The target is the CRISPR-associated protein Cas2 from Bacteroidota (the sequence may be one domain of it).

Target: MTIYTISYDLSNPGRDYDSLSNAIKSYGNWWHQSGSVWIIASINTNSASIRDYLKQFIDSNDKLFVAKLHGEWAGYGFTKEEYDWMKSKKW

Starting antibody Fv, VH and VL, each numbered sequentially from its first residue: VH: QVQLVESGGGLVKPGGSLRLSCAASGFTFSDAYMSWVRQAPGKGLEWVGRIKNKANGGTTDYAAPVKGRFTFSRDDSKNTLYLQMSSLKTEDTALYYCTTKKEGKSDDEKDYEYWGQGTLVTVSS VL: DIQMTQSPSSLSASVGDRVTITCRASQSIYKLVNWYQQKPGKAPKFLIYAASLLAGGVPSRFRGSGSGTDFTLTISSLQPEDFATYYCQQTVRVPRTFGQGTKVEIK

Structures and outcomes here are all computed; no experiment backs them.

The first step makes two mutations in CDR-H3 of VH, E103M and K105H. Predicted affinity stays about the same, so the starting design remains the best design so far. E103 forms a salt bridge with the target's K25 and an H-bond to its H32; M103 gives up both and lies against H32 and S34. K105 rests on W31, E81, E82 and W85, and H105 keeps all of these but E81. Small new contacts elsewhere, such as VH D107 against W85, may offset the lost charge pair.

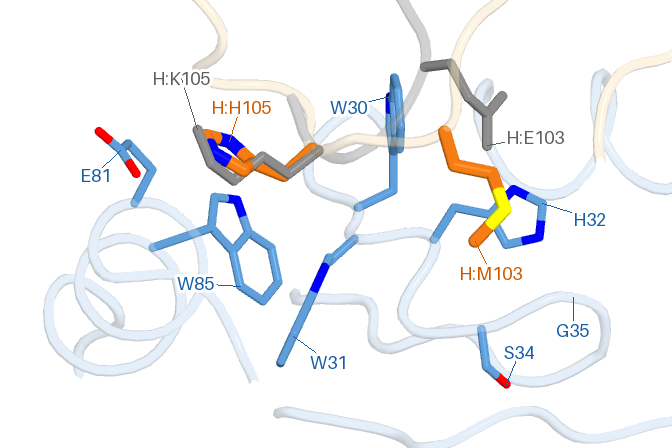
VH E103M and K105H near target residues W30, W31, H32, S34 and W85, with the old side chains in gray, the new ones in orange and the target in blue. Only one of the repeated predictions is pictured each time, with dashes for its possible hydrogen bonds; the text follows the consensus of the predictions, so the two can differ.

The next step changes one CDR-H3 residue, VH S106T. The mutant is predicted to bind much more tightly and becomes the best design so far. S106 H-bonds to the target's W30 and W85, while T106 lies against W31 and W85 instead. The binder also shifts on the target: the backbone pairing with H32 passes from G104 to K105, whose side chain now H-bonds to the H32 backbone as well. Threonine's extra methyl probably suits the two tryptophans, but the shift may matter just as much.

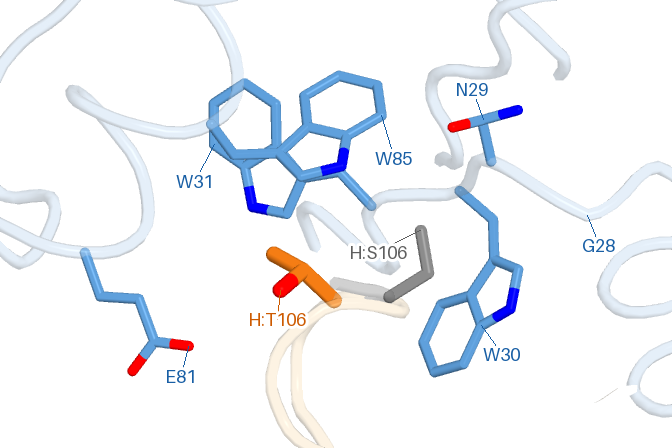
VH S106T near target residues N29, W30, W31, E81 and W85.

With T106 in place, this step combines two more CDR-H3 mutations, VH K105Y and D108V. Computed binding goes down sharply, and the best design so far stands. Before the change, K105 pairs with H32 through its backbone, H-bonds to the H32 backbone through its side chain and lies against E82; D108 only grazes E81 and W85. The model cannot place the double mutant reliably, so its new contacts can't be read. Tyrosine lacks the positive charge that lysine holds near E82, which may contribute, but the two mutations are not separated.

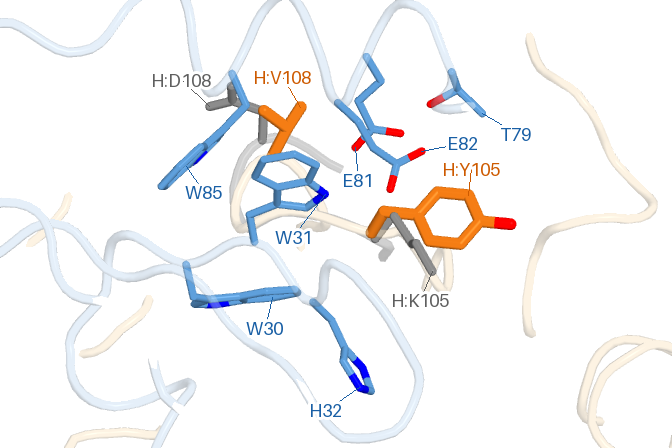
VH K105Y and D108V near target residues H32, E81, E82 and W85.

Here one mutation falls in each chain: VH Y33F in CDR-H1 and VL Y30D in CDR-L1. The pair is far less likely to bind, by the model, and is not kept. VH Y33 sits against the target's D18. VL Y30 lies against Y53, Q56 and F57 and H-bonds to Q56. Again the mutant has no reliable placement. Swapping an aromatic ring for a negative charge beside Y53 and F57 looks the more drastic change, since F33 keeps its ring, but the step can't assign the blame.

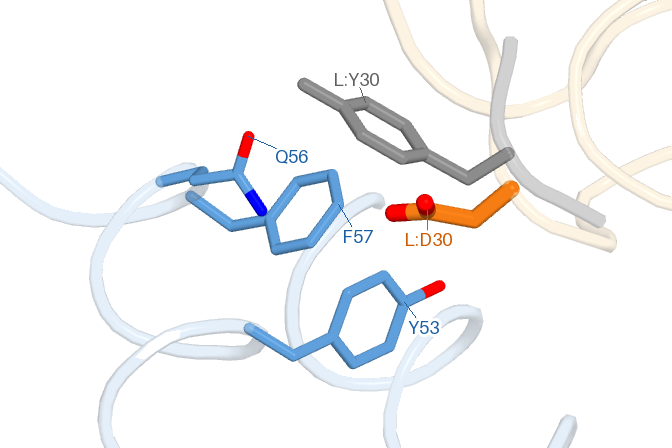
VL Y30D near target residues Y53, Q56 and F57, with the variant laid onto the earlier design's pose.

VH T106L revisits the CDR-H3 position that now holds threonine. It is predicted to bind more weakly, so T106 stays. L106 actually touches more of the target, reaching E81 and E82 as well as W31 and W85. Elsewhere, though, VH R50 loses its salt bridge with D18, and K105 loses its side-chain H-bond to the H32 backbone. A bulkier, greasy side chain beside two acids is probably a poor match, and more contact doesn't make up for it.

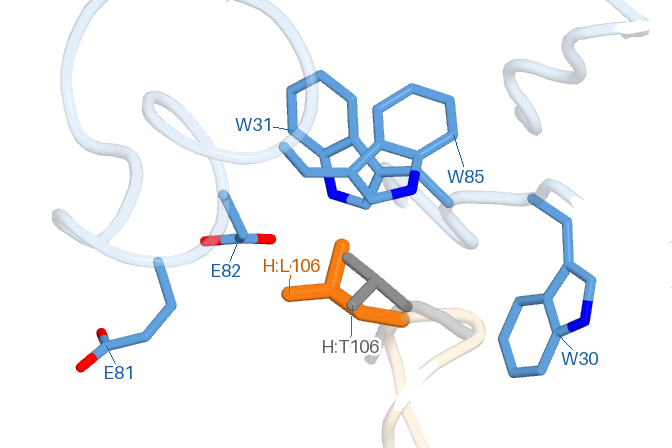
VH T106L near target residues W31, E81, E82 and W85.

Next come two neighbors in CDR-H3, VH D107S and D108L. Together they are predicted to bind better, and both carry forward. S107 keeps the backbone pairing with the target's W30, the side-chain H-bond to the W30 backbone and the H-bond to W85, and adds one to N29. L108 now lies against E81, D84 and W85, which D108 hardly reaches, and T106 gains an H-bond to E81. Both mutations remove a negative charge near an acidic patch of the target, a likely help, though their shares are unknown.

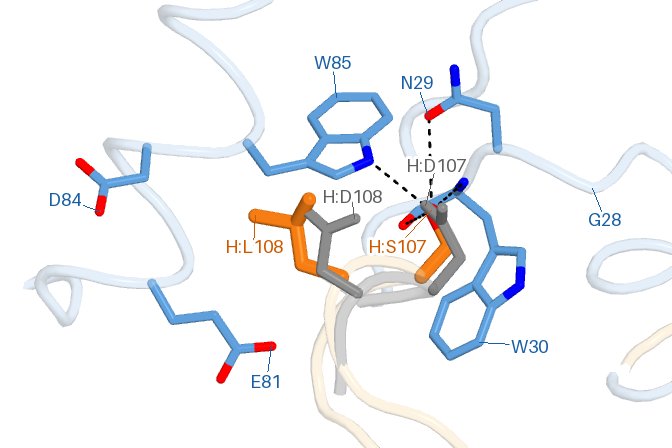
VH D107S and D108L near target residues N29, W30, E81, D84 and W85.

This step pairs VH S107Y in CDR-H3 with VL R96L in CDR-L3. Predicted affinity decreases greatly, and neither mutation is kept. R96 forms salt bridges with the target's D16 and D18, whereas L96 finds no lasting contact. Y107 still pairs with the W30 backbone, but the side-chain H-bonds that S107 makes to N29, W85 and the W30 backbone are gone. Leucine cannot pair with two acids, so losing R96 plausibly hurts; how much Y107 adds is unclear.

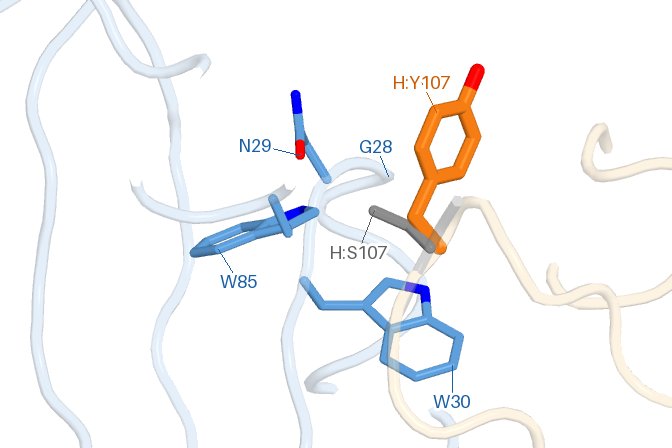
VH S107Y near target residues G28, N29, W30 and W85.

VL V92D places an acid in CDR-L3. The mutant is predicted to bind far worse, and V92 remains. The valine only brushes the target's S19 and F57, and D92 has no steady contact at all. The whole binder moves: VH R50 loses its salt bridges with D16 and D18, and Y33 leaves D18, while VH K110 gains a salt bridge with E81. A charge facing the greasy ring of F57 is probably unwelcome, even where the original contact is light.

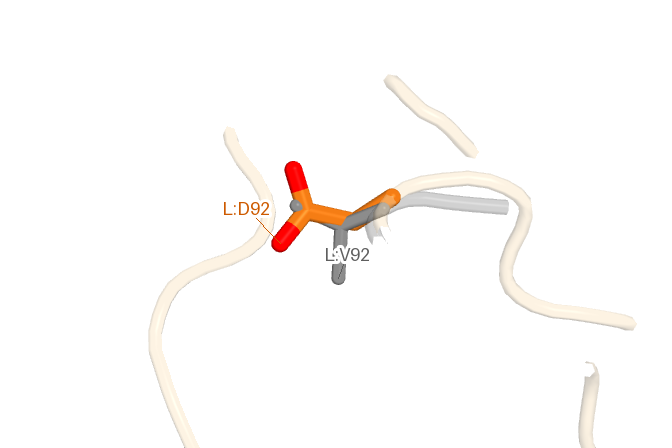
VL V92D, with the old binder laid onto the new pose and no target residue close enough to be drawn.

Two VH positions change in this step, K52Q in CDR-H2 and S107D in CDR-H3. Computed binding is essentially level, so the best design so far stays as it was. K52 H-bonds through its side chain to the backbones of the target's G14 and R15; Q52 keeps only R15. D107 loses the H-bond to N29 but holds those to W85 and the W30 backbone. R50 drops its salt bridge with D18, while K101 picks one up. Both new side chains are polar, which may be why most of the H-bonding survives.

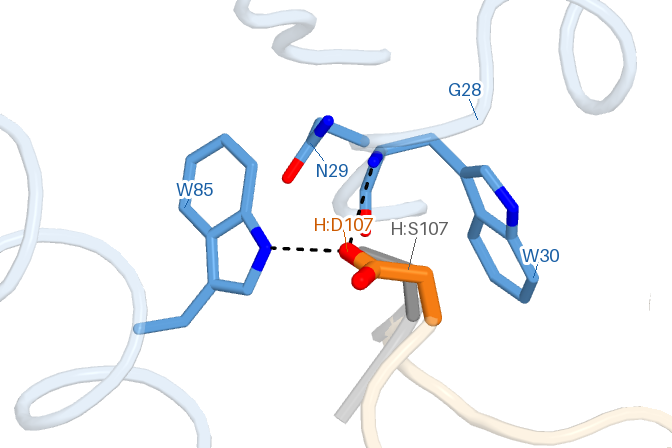
VH S107D near target residues G28, N29, W30 and W85.

VH E103T and Y112T, both in CDR-H3, are tried together. The pair is predicted to bind more tightly, and both mutations join the best design so far. E103's salt bridge with the target's K25 becomes an H-bond from T103. Position 112 has no steady contact with the target before or after. VL L53 gains a contact with G28, but several others disappear, including K105 against H32. The contacts don't explain the gain, and it can't be divided between the two mutations.

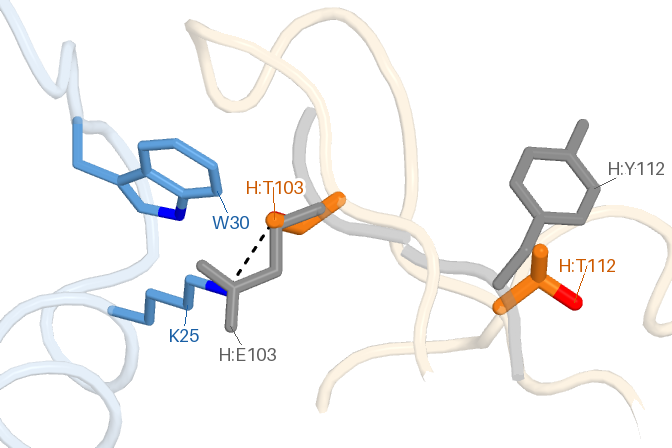
VH E103T and Y112T near target residues K25 and W30.

VL V94T is a single mutation in CDR-L3. The model sees no real difference, and V94 is retained. Valine and threonine are similar in size, and both only graze the target's D16. The neighboring R96 now also lies against D18, with no visible benefit. A position so lightly engaged probably has little influence.

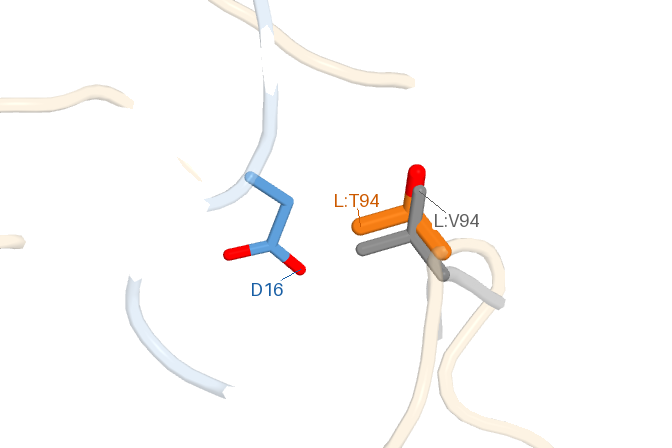
VL V94T near target residue D16.

VH S107L tests a greasy side chain at a CDR-H3 position on its own. It is much less likely to bind, by the model, and S107 stays. L107 still touches the target's N29 and W30 and keeps the backbone pairing with W30. What goes is the side-chain H-bonding to W85 and to the W30 backbone, and T106 also loses its contact with E81. Leucine's side chain cannot H-bond, which likely accounts for much of the drop.

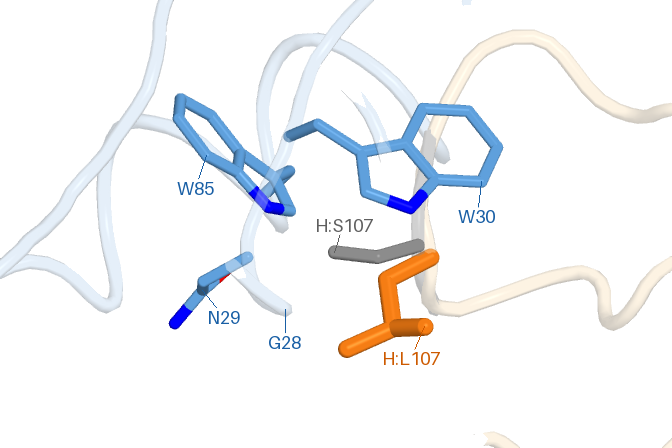
VH S107L near target residues N29, W30 and W85.

Now VH T106A in CDR-H3 is combined with VL Y30K in CDR-L1. Computed binding falls a long way, and both original residues stay. A106 keeps its backbone H-bond to the target's E81 and its contact with W31 and W85, but loses the side-chain H-bond to E81 and the contact with E82. K30 still touches Q56 and F57, but not Y53, and no longer H-bonds to Q56. Alanine is smaller and nonpolar, and lysine has no ring, so either could be costly; the step does not say which is worse.

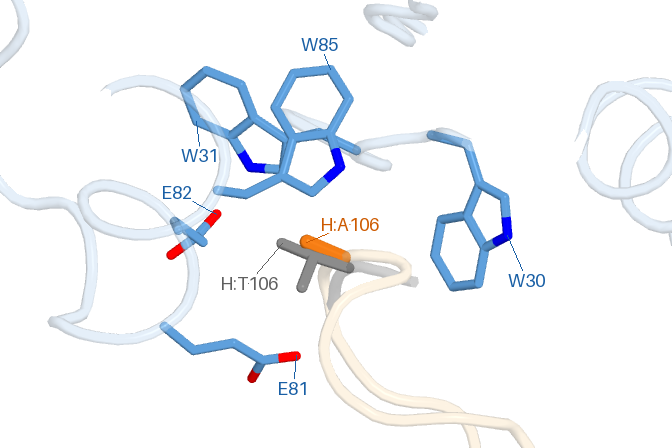
VH T106A near target residues W31, E81, E82 and W85.

Another CDR-H3 pair follows, VH T106S and S107D. The double mutant is predicted to bind worse, so T106 and S107 remain. S106 touches only the target's W31 and W85, and both H-bonds to E81 are lost. D107, in contrast, reproduces every contact of S107. L108 also pulls away from E81 and D84. The missing methyl at 106 may loosen this corner, while an added negative charge near acidic residues could also contribute.

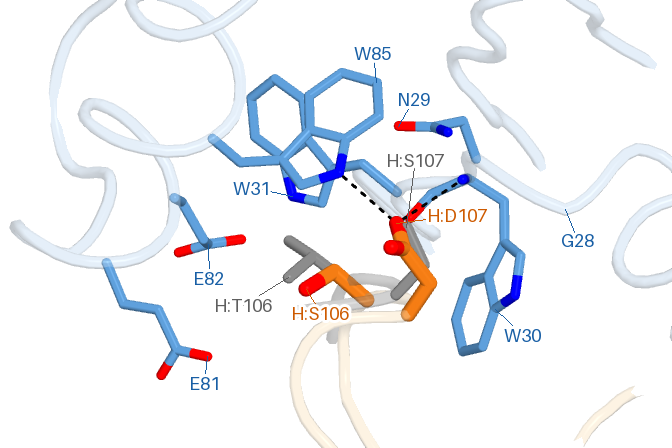
VH T106S and S107D near target residues W30, W31, E81, E82 and W85.

VL Y30P changes the CDR-L1 tyrosine alone. Predicted affinity drops heavily, and Y30 is kept. P30 still lies against the target's Y53 and F57 but loses Q56 altogether, both the contact and the H-bond. VL V92 gains a backbone H-bond to S19, which evidently doesn't compensate. Proline offers neither an aromatic ring nor a hydroxyl, so it probably replaces little of what tyrosine provides.

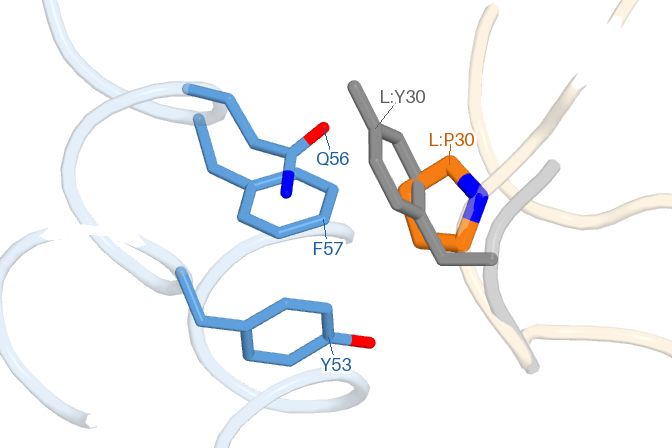
VL Y30P near target residues Y53, Q56 and F57.

VL L32W enlarges another CDR-L1 side chain. It is predicted to bind far more weakly, and L32 stays. Leucine lies against the target's N22, A23 and F57; tryptophan keeps only N22. Across the interface, VH T103 loses its H-bond to K25, and K105 its side-chain H-bond to the Q33 backbone. The larger ring system is probably too big for this spot.

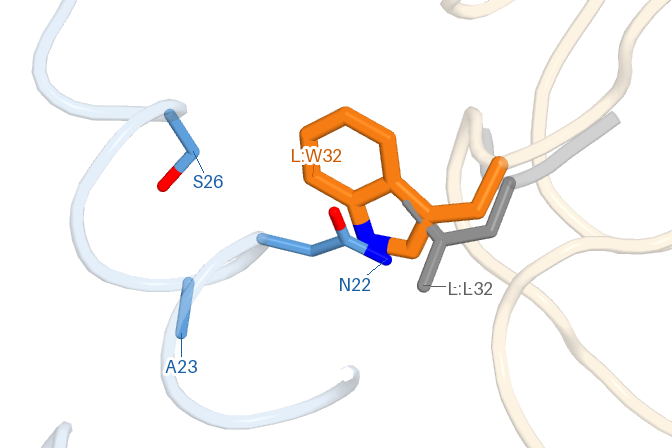
VL L32W near target residues N22, A23 and S26, with the old binder laid onto the new pose.

This step joins VH D111E in CDR-H3 with VL V94I in CDR-L3. The pair is predicted to bind about as well as before, so neither is adopted. E111 keeps the salt bridge with the target's K25 and lies against it too, and I94 makes a fuller contact with D16. L108 loses its contact with E81. D111E keeps the charge and V94I stays greasy, which fits the small effect.

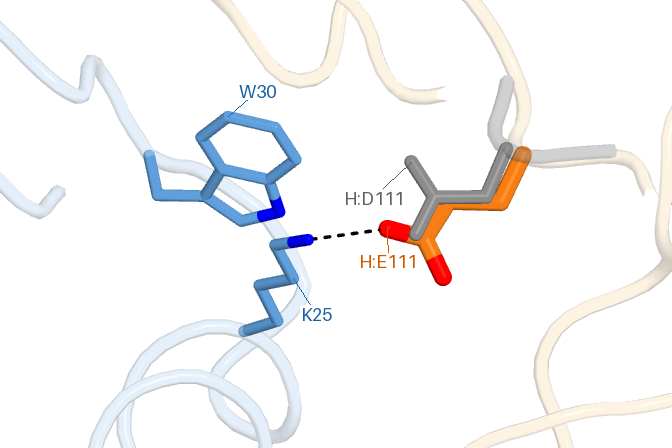
VH D111E near target residues K25 and W30.

The best design overall is therefore the one carrying VH E103T, S106T, D107S, D108L and Y112T, with VL unchanged. It is predicted to bind much more tightly than the starting design.

Final design, VH and VL: VH: QVQLVESGGGLVKPGGSLRLSCAASGFTFSDAYMSWVRQAPGKGLEWVGRIKNKANGGTTDYAAPVKGRFTFSRDDSKNTLYLQMSSLKTEDTALYYCTTKKTGKTSLEKDTEYWGQGTLVTVSS VL: DIQMTQSPSSLSASVGDRVTITCRASQSIYKLVNWYQQKPGKAPKFLIYAASLLAGGVPSRFRGSGSGTDFTLTISSLQPEDFATYYCQQTVRVPRTFGQGTKVEIK

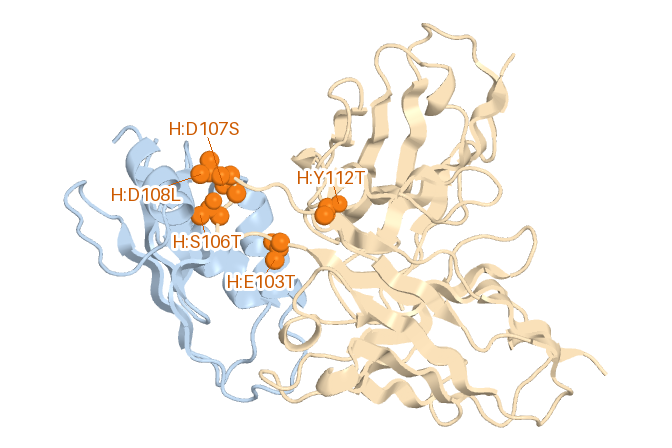
The whole final complex, with the target in pale blue, the binder in pale orange and the side chains that differ from the start as orange spheres.

For this target, the predictions favor a CDR-H3 that pairs with the strand around W30 and H32 and fits closely against the helix carrying E81, E82 and W85. At VH 106 they favor threonine, small with both a methyl and a hydroxyl: serine was weaker at the start, leucine alone is worse, and alanine was tried only in company. At VH 107 they favor a small side chain that can H-bond to W85 and the W30 backbone. Serine does this; aspartate makes similar contacts, with mixed results in combinations, and leucine alone does badly. Leucine at 108 arrived with S107, so its own value is unproven, as is that of threonine at 103, which arrived with T112.

On the VL side, Y30 should stay aromatic and able to H-bond beside Y53, Q56 and F57, and L32 should stay medium-sized and greasy. V92 should not become acidic, while V94 seems free to vary among similar-sized residues. The target's D16 and D18 call for positive charge, which VH R50 and VL R96 supply, though R96 was tested only alongside another mutation. K25 suits an acid such as VH D111 or, at 103, an H-bonding partner. What to avoid, on these predictions, is extra negative charge near E81, E82 and D84, bulk where the fit is already close, and greasy replacements for side chains that H-bond.